The target was a polymerase nucleotidyl transferase domain-containing protein from an Anaerolineae bacterium, possibly just one domain of it. Its site spanned helices, strands and loops, mixing hydrophobic and charged side chains. The binder was a nanobody, numbered here sequentially rather than by an antibody scheme. Nothing was measured in a lab: all structures and outcomes were computed.

Target: MARLTLLELIAEVQAFLRRLGATEAILFGSRARGEELLNSDVDLVIISPNFAGRTFPERLRLLQEQWTLPLFLEGLPYTPEEIEELRHSRGIVARALEEGIHIHCGCVYGEQIVRALRPEELP

Starting nanobody: QVQLQESGGGLVQAGGSLRLSCAVSGSSIRNSDVDWYRQAPGKQRELVASLTSDDDTYYADSVKGRFTITRDNAKNTVYLQMNSLKPEDTAVYYCHAIIPTDDPDRPYRQYWGQGTQVTVSS

Predicted structure:
């Protein structure tokens, strides 16, 4: 298992989002808190309008097709509309949105990504 | 805890057949999506065959007409029948399952087997 820094992980997630055509992910769990073991899963909420009309299993297969790291992806693929509903719940997604690291693909009309933001840096 | 264990791989001559099995323990596959993936050295893992909970199937173009995915719910086992094998089918084959949960934030979980080697000689 290769050791991966948080910055390297964020860069890989950004590349993953671009391949997937998604706009944003939220990294949560042990890797977001700096508490990970070498082989810890990568926990992501993935947000894209392109998930609309796809079943959750179909979305999970899309993630698997584009994920290249030798770490297990615990992905939660949702549309923006679904995220707005889940944001007000008391579940995993709401906690990830409040406590996680927000990663943007930077895919605005072909421009490269500039950086990821922590939750306290977002409006 | 859910575990997936593949078997049935091995060395086979081109034109031959193999049947892979994936025994699932710890949960029922009855209402699950089940898949086979493969990964050749230096290549990305690719979806080979898929069987949805509604019994719809998908096959990669490279295997269509030669491979068949099935499940036996009573034995909680997924199969991949591979006929007319070619050297380019050489890969590690992985069983994959997408199993429903009761959590509205995580309605499905994914599980992988450890893989079984298939080697097709010319």

Initially, the binder's CDR1 residues D33 and D35 formed salt bridges with target R61, while its CDR3 loop supplied most other contacts. Below, swapped residues are always the binder's, and their contact partners the target's.

The first variant paired V34→F with R106→V. V34 had grazed R61, while R106 had salt-bridged E74 and rested on L76. Predicted affinity was higher, making this the running best. F34 still grazed R61, and V106 only brushed L76, Y78 and I92, so these contacts did not explain the gain.

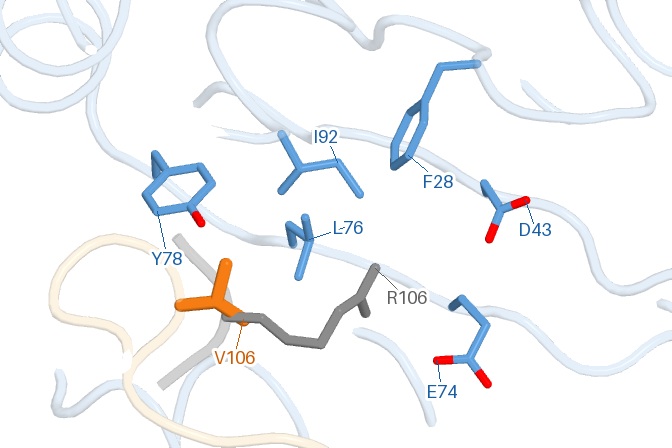
R106→V near target E74, L76, Y78 and I92, with the old side chain gray, the new one orange and target residues blue. In every panel, a dashed line is a polar contact in that particular model; the description keeps to bonds found in a majority of the models.

Next came F34→L, D105→S, P107→S and Y108→F. D105 had hydrogen-bonded to Y78 and S89, and both P107 and Y108 had leaned on F56. The variant was predicted to bind far worse. It could not be placed reliably, perhaps because several CDR3 anchors changed together.

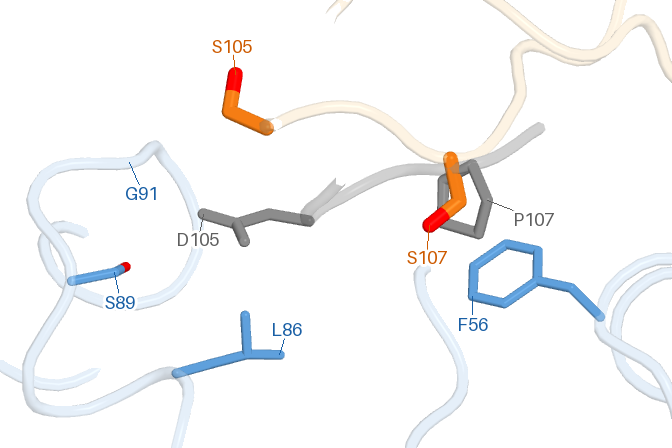
D105→S and P107→S, overlaid on the earlier pose near target F56, L86 and S89.

P104→R, V106→R, R109→K and Q110→E changed positions with little steady contact beyond Q110's hydrogen bond to Q64. The set was computed to be favorable and became the running best. R104 met L86 and bonded through its backbone to Y78, R106 regained the E74 salt bridge, and K109 skimmed E74. E110 kept the Q64 bond while settling against L60 and Q64. Binder D105 also bonded to the backbone of I92 and V93. Any of these gains could have helped.

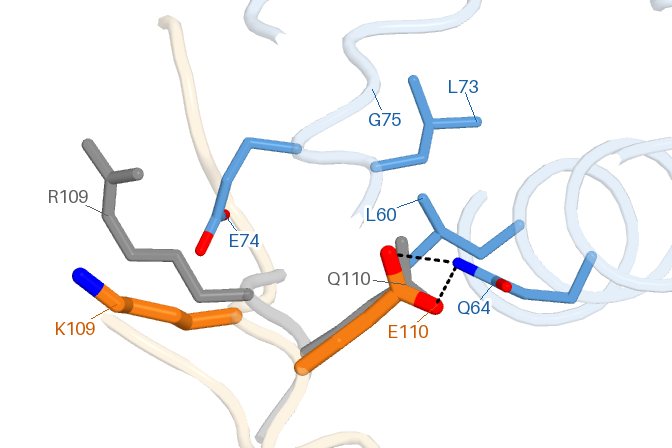
Q110→E and R109→K near target L60, Q64 and E74.

D55→G, at a position without steady contact, accompanied three reversals: F34→V, K109→R and E110→Q. Of these residues, only E110 had been firmly engaged, with L60 and Q64. This variant scored below the running best. R109 salt-bridged E74 while Q110 lost Q64, a mixed picture that left the cause unclear.

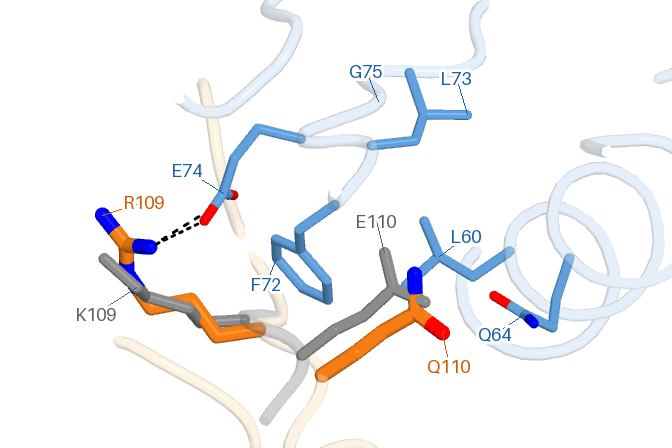
E110→Q and K109→R near target L60, Q64 and E74.

Another variant combined D33→G, H96→K, R106→S and P107→A. D33 and R106 had salt-bridged R61 and E74, H96 had grazed Q64, and P107 had met F56. Predicted affinity was much lower. No dependable pose emerged, plausibly because two charge pairs and a rigid proline disappeared at once.

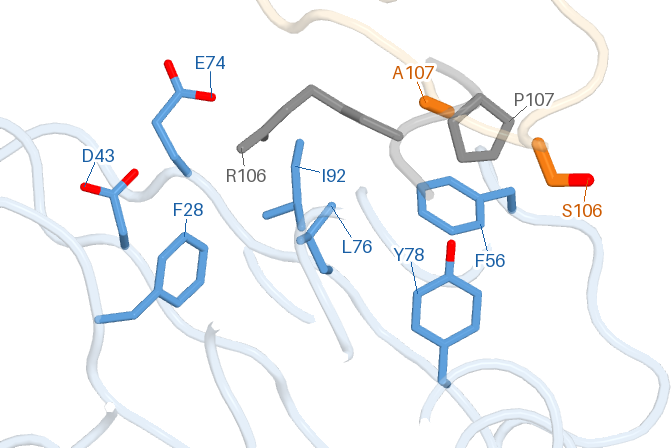
R106→S and P107→A, overlaid on the earlier pose near target F56, E74 and L76.

D33→E, F34→D, S50→Y and Y108→V altered three residues around R61 and the ring lying against F56 and P57. They were predicted to destabilize the complex greatly. The binder's placement became uncertain; crowding near R61 or loss of aromatic packing may have contributed.

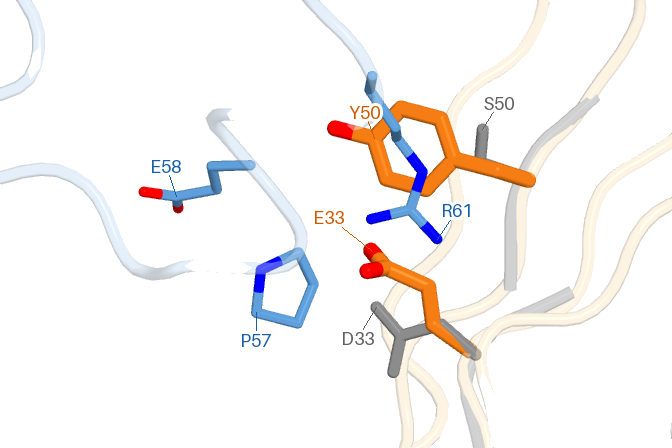
D33→E and S50→Y, overlaid on the earlier pose near target P57, E58 and R61.

D33→Y, L51→F, D105→G and P107→S followed. D33 had paired with R61, L51 had brushed it, D105 had held the I92 and V93 backbone, and P107 had touched F56. The result scored far below the running best. There was no trustworthy pose to inspect, though glycine and serine may have loosened CDR3.

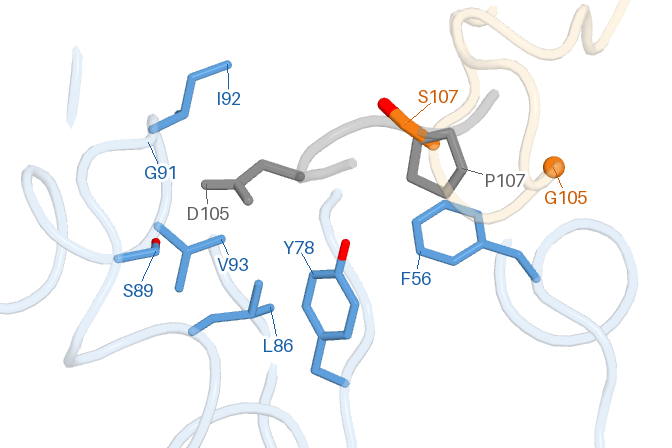
D105→G and P107→S, overlaid on the earlier pose near target F56, I92 and V93.

D105→R, P107→A, K109→V and E110→P involved those same CDR3 contacts, plus K109's light touch on E74 and E110's hold on L60 and Q64. Computed to be strongly unfavorable, the variant also lacked a reliable pose. Arginine cannot accept backbone hydrogen bonds as aspartate does, which was one possible cause.

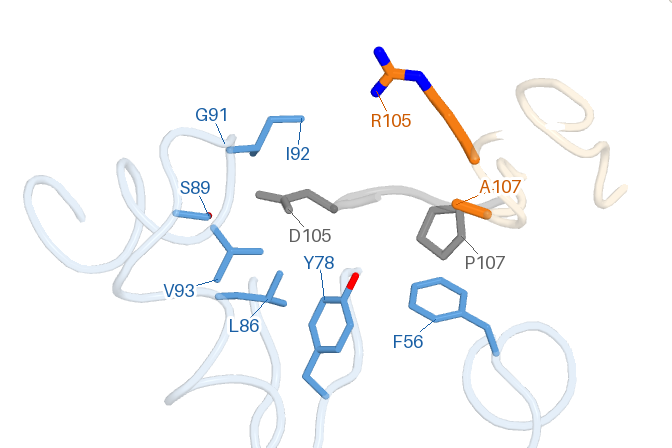
D105→R and P107→A, overlaid on the earlier pose near target F56, I92 and V93.

A smaller variant carried S50→T and P107→G. S50 had only skimmed R61, whereas P107 had sat against F56. Predicted binding was far worse, with no clear placement. Every variant lacking this proline fared similarly, suggesting that its ring both shaped the loop and fitted F56, although it was never swapped alone.

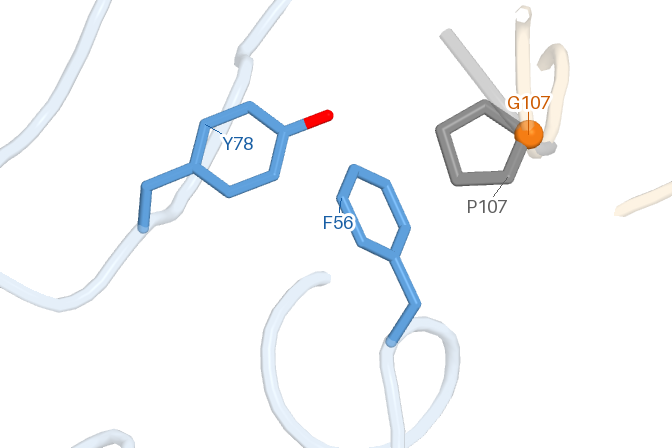
P107→G, overlaid on the earlier pose near target F56 and Y78.

I98→Y came with D103→Q. I98 had nestled against P57, L60 and R61, and D103 had grazed I92. Predicted affinity was about the same, so the running best stayed. Y98 kept those contacts and bonded to R61's backbone, but binder D33 lost its salt bridge. Gains and losses may have cancelled.

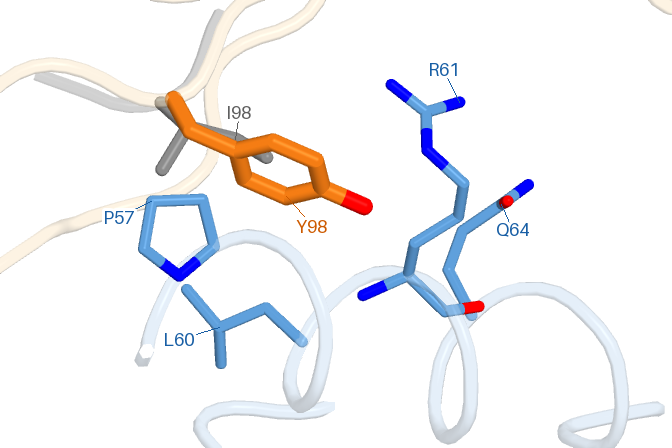
I98→Y near target P57, L60, R61 and Q64.

The next swaps were D33→N, I98→L, R104→S and E110→T. D33 and I98 had both contacted R61, R104 had reached Y78 and L86, and E110 had bonded to Q64. The variant scored far below the running best. T110 bonded to E74, but S104 merely brushed Y78, and neither N33 nor L98 held R61. Removing a negative charge beside that arginine probably contributed.

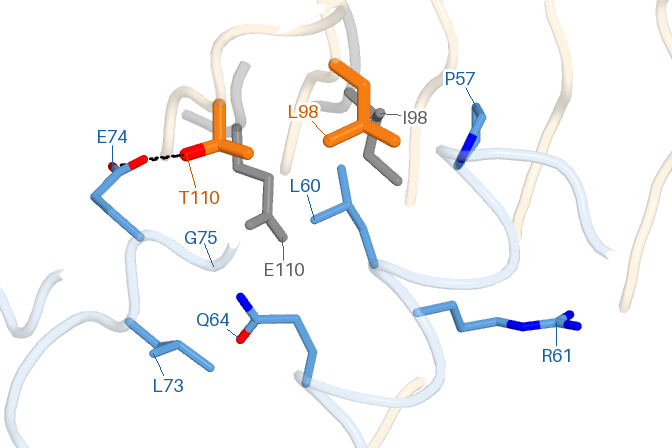
I98→L and E110→T near target L60, R61, Q64 and E74.

D33→E, D102→R, K109→R and E110→T were then tried together. D33 had paired with R61, D102 had lacked a steady partner, K109 had skimmed E74, and E110 had engaged L60 and Q64. Predicted to bind better, this became the running best. E33 preserved the R61 salt bridge, R109 formed one with E74, R102 stayed free, and T110 retained only L60. Better charge pairing may have helped, though K109→R had also appeared in an unfavorable combination.

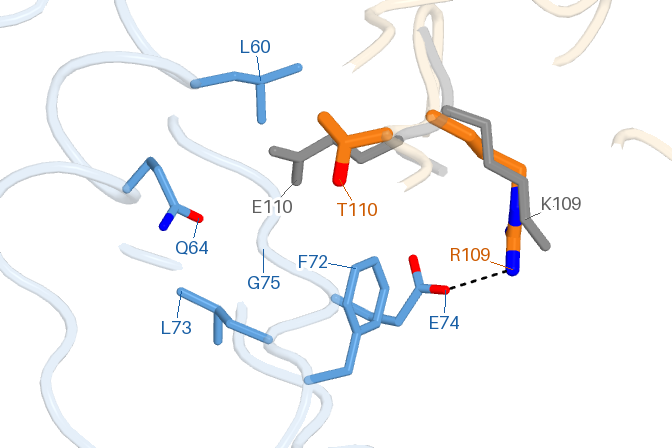
E110→T and K109→R near target L60, Q64 and E74.

D105→Q and R106→W replaced the aspartate bonded to the I92 and V93 backbone and an arginine paired with E74. Predicted affinity was lower. Q105 kept those bonds and added others to S89 and R90, while W106 spread across F28, E74, L76 and I92. The extra contacts apparently could not compensate for the lost charges.

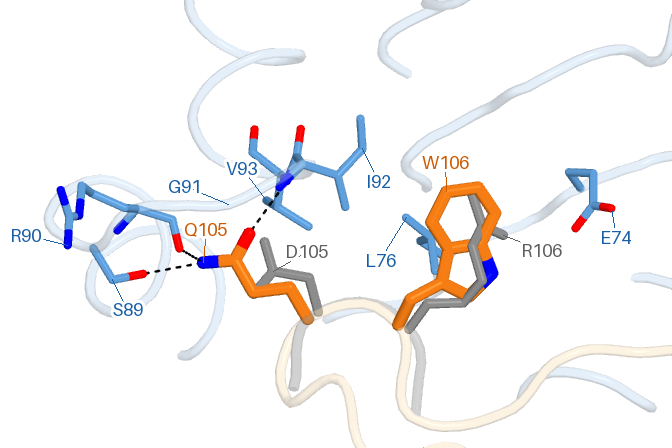
D105→Q and R106→W near target E74, L76, S89, I92 and V93.

R104→L was paired with Y108→F. By then R104 only grazed Y78, while Y108 lay against F56 and P57. The pair was computed to be unfavorable. Both replacements made the same contacts as before, leaving the decline unexplained.

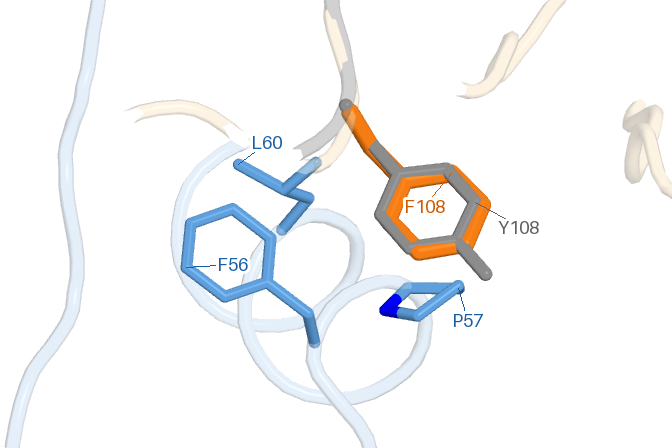
Y108→F near target F56, P57 and L60.

L51→Y, R104→M, D105→W and R106→H changed light contacts with R61 and Y78, along with D105's backbone grip and R106's bridge to E74. The variant was predicted to bind much worse. Y51 still brushed R61 and M104 had no steady partner. W105 lost the I92 and V93 bonds and H106 lost the salt bridge, probably the costlier changes.

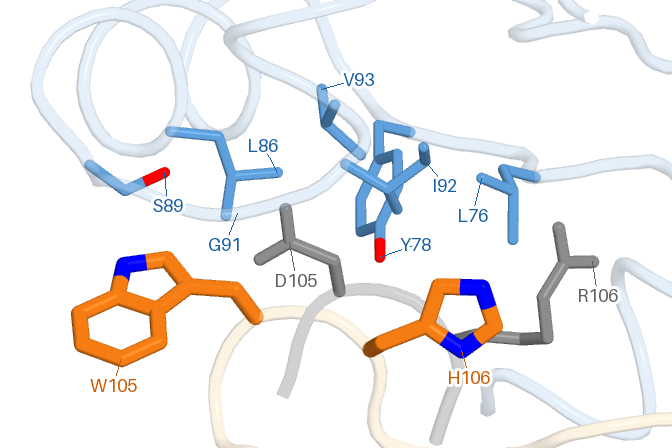
D105→W and R106→H near target L76, Y78, I92 and V93.

E33→N, I98→L, R104→S and R109→K replaced two partners of R61, a light contact with Y78 and a salt bridge to E74. Predicted affinity was far lower. S104 and K109 preserved their predecessors' contacts, but N33 and L98 again let go of R61, strengthening the inference that this target arginine mattered.

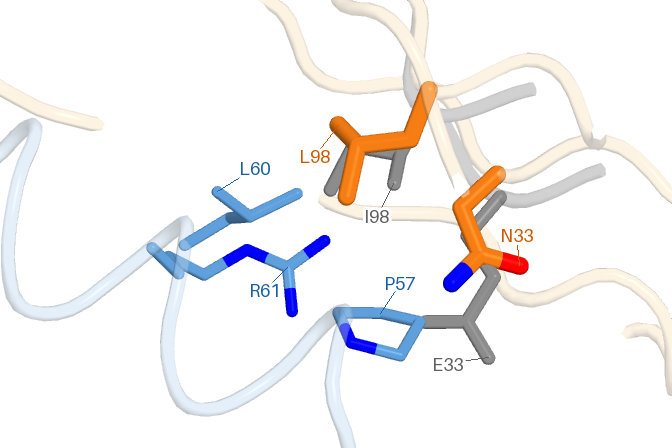
I98→L and E33→N near target P57, L60 and R61.

D35→Y, I98→L, D105→G and Y108→L reached across the site. D35 and I98 had contacted R61, D105 had held I92 and V93, and Y108 had covered F56 and P57. The swaps were predicted to destabilize the complex severely. No reliable pose remained, so blame could not be divided among them.

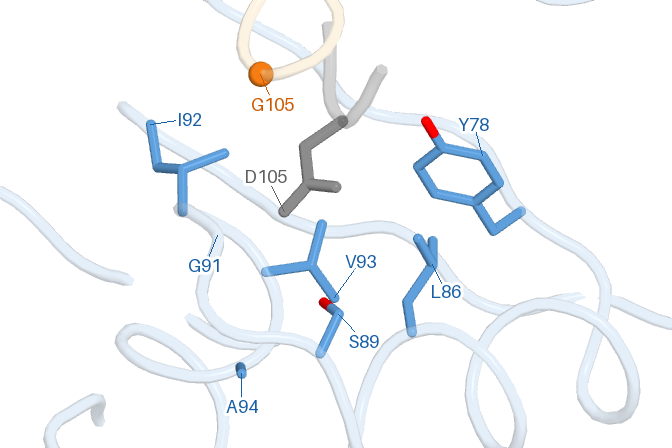
D105→G, overlaid on the earlier pose near target Y78, G91, I92 and V93.

The overall best was the variant that introduced D33→E, D102→R, K109→R and E110→T. It differed from the start by D33→E, V34→F, D102→R, P104→R and Q110→T, and was predicted to bind far better, with a confidently modelled interface.

Final nanobody: QVQLQESGGGLVQAGGSLRLSCAVSGSSIRNSEFDWYRQAPGKQRELVASLTSDDDTYYADSVKGRFTITRDNAKNTVYLQMNSLKPEDTAVYYCHAIIPTRDRDRPYRTYWGQGTQVTVSS

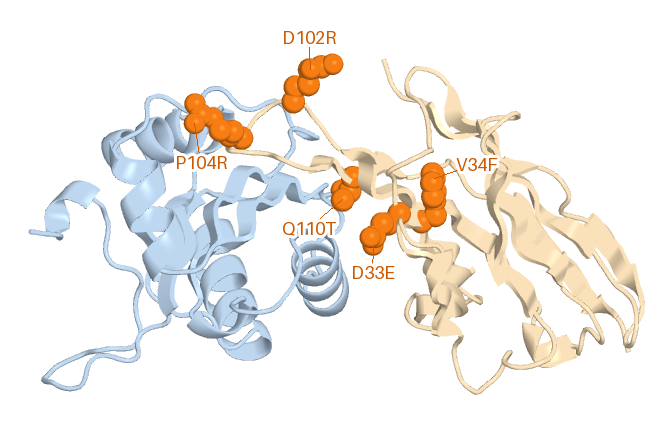
The final complex, with the target pale blue, the binder pale orange and side chains that differ from the start as orange spheres.

Although no swap was tested alone, the predictions favored acidic binder residues at 33 and 35 around target R61, and arginines at 106 and 109 facing target E74. They favored aspartate at 105 against the backbone of target I92 and V93, and proline at 107 with tyrosine at 108 over target F56. Binder I98 supplied hydrophobic contact with target P57 and R61, where tyrosine also seemed tolerated. Binder T110 met target L60, and framework Y37 and W112 met target Q64. The changes to avoid, by these predictions, were neutralizing the partners of target R61, removing the binder's P107, and trading its charged pair at 105 and 106 for neutral bulk.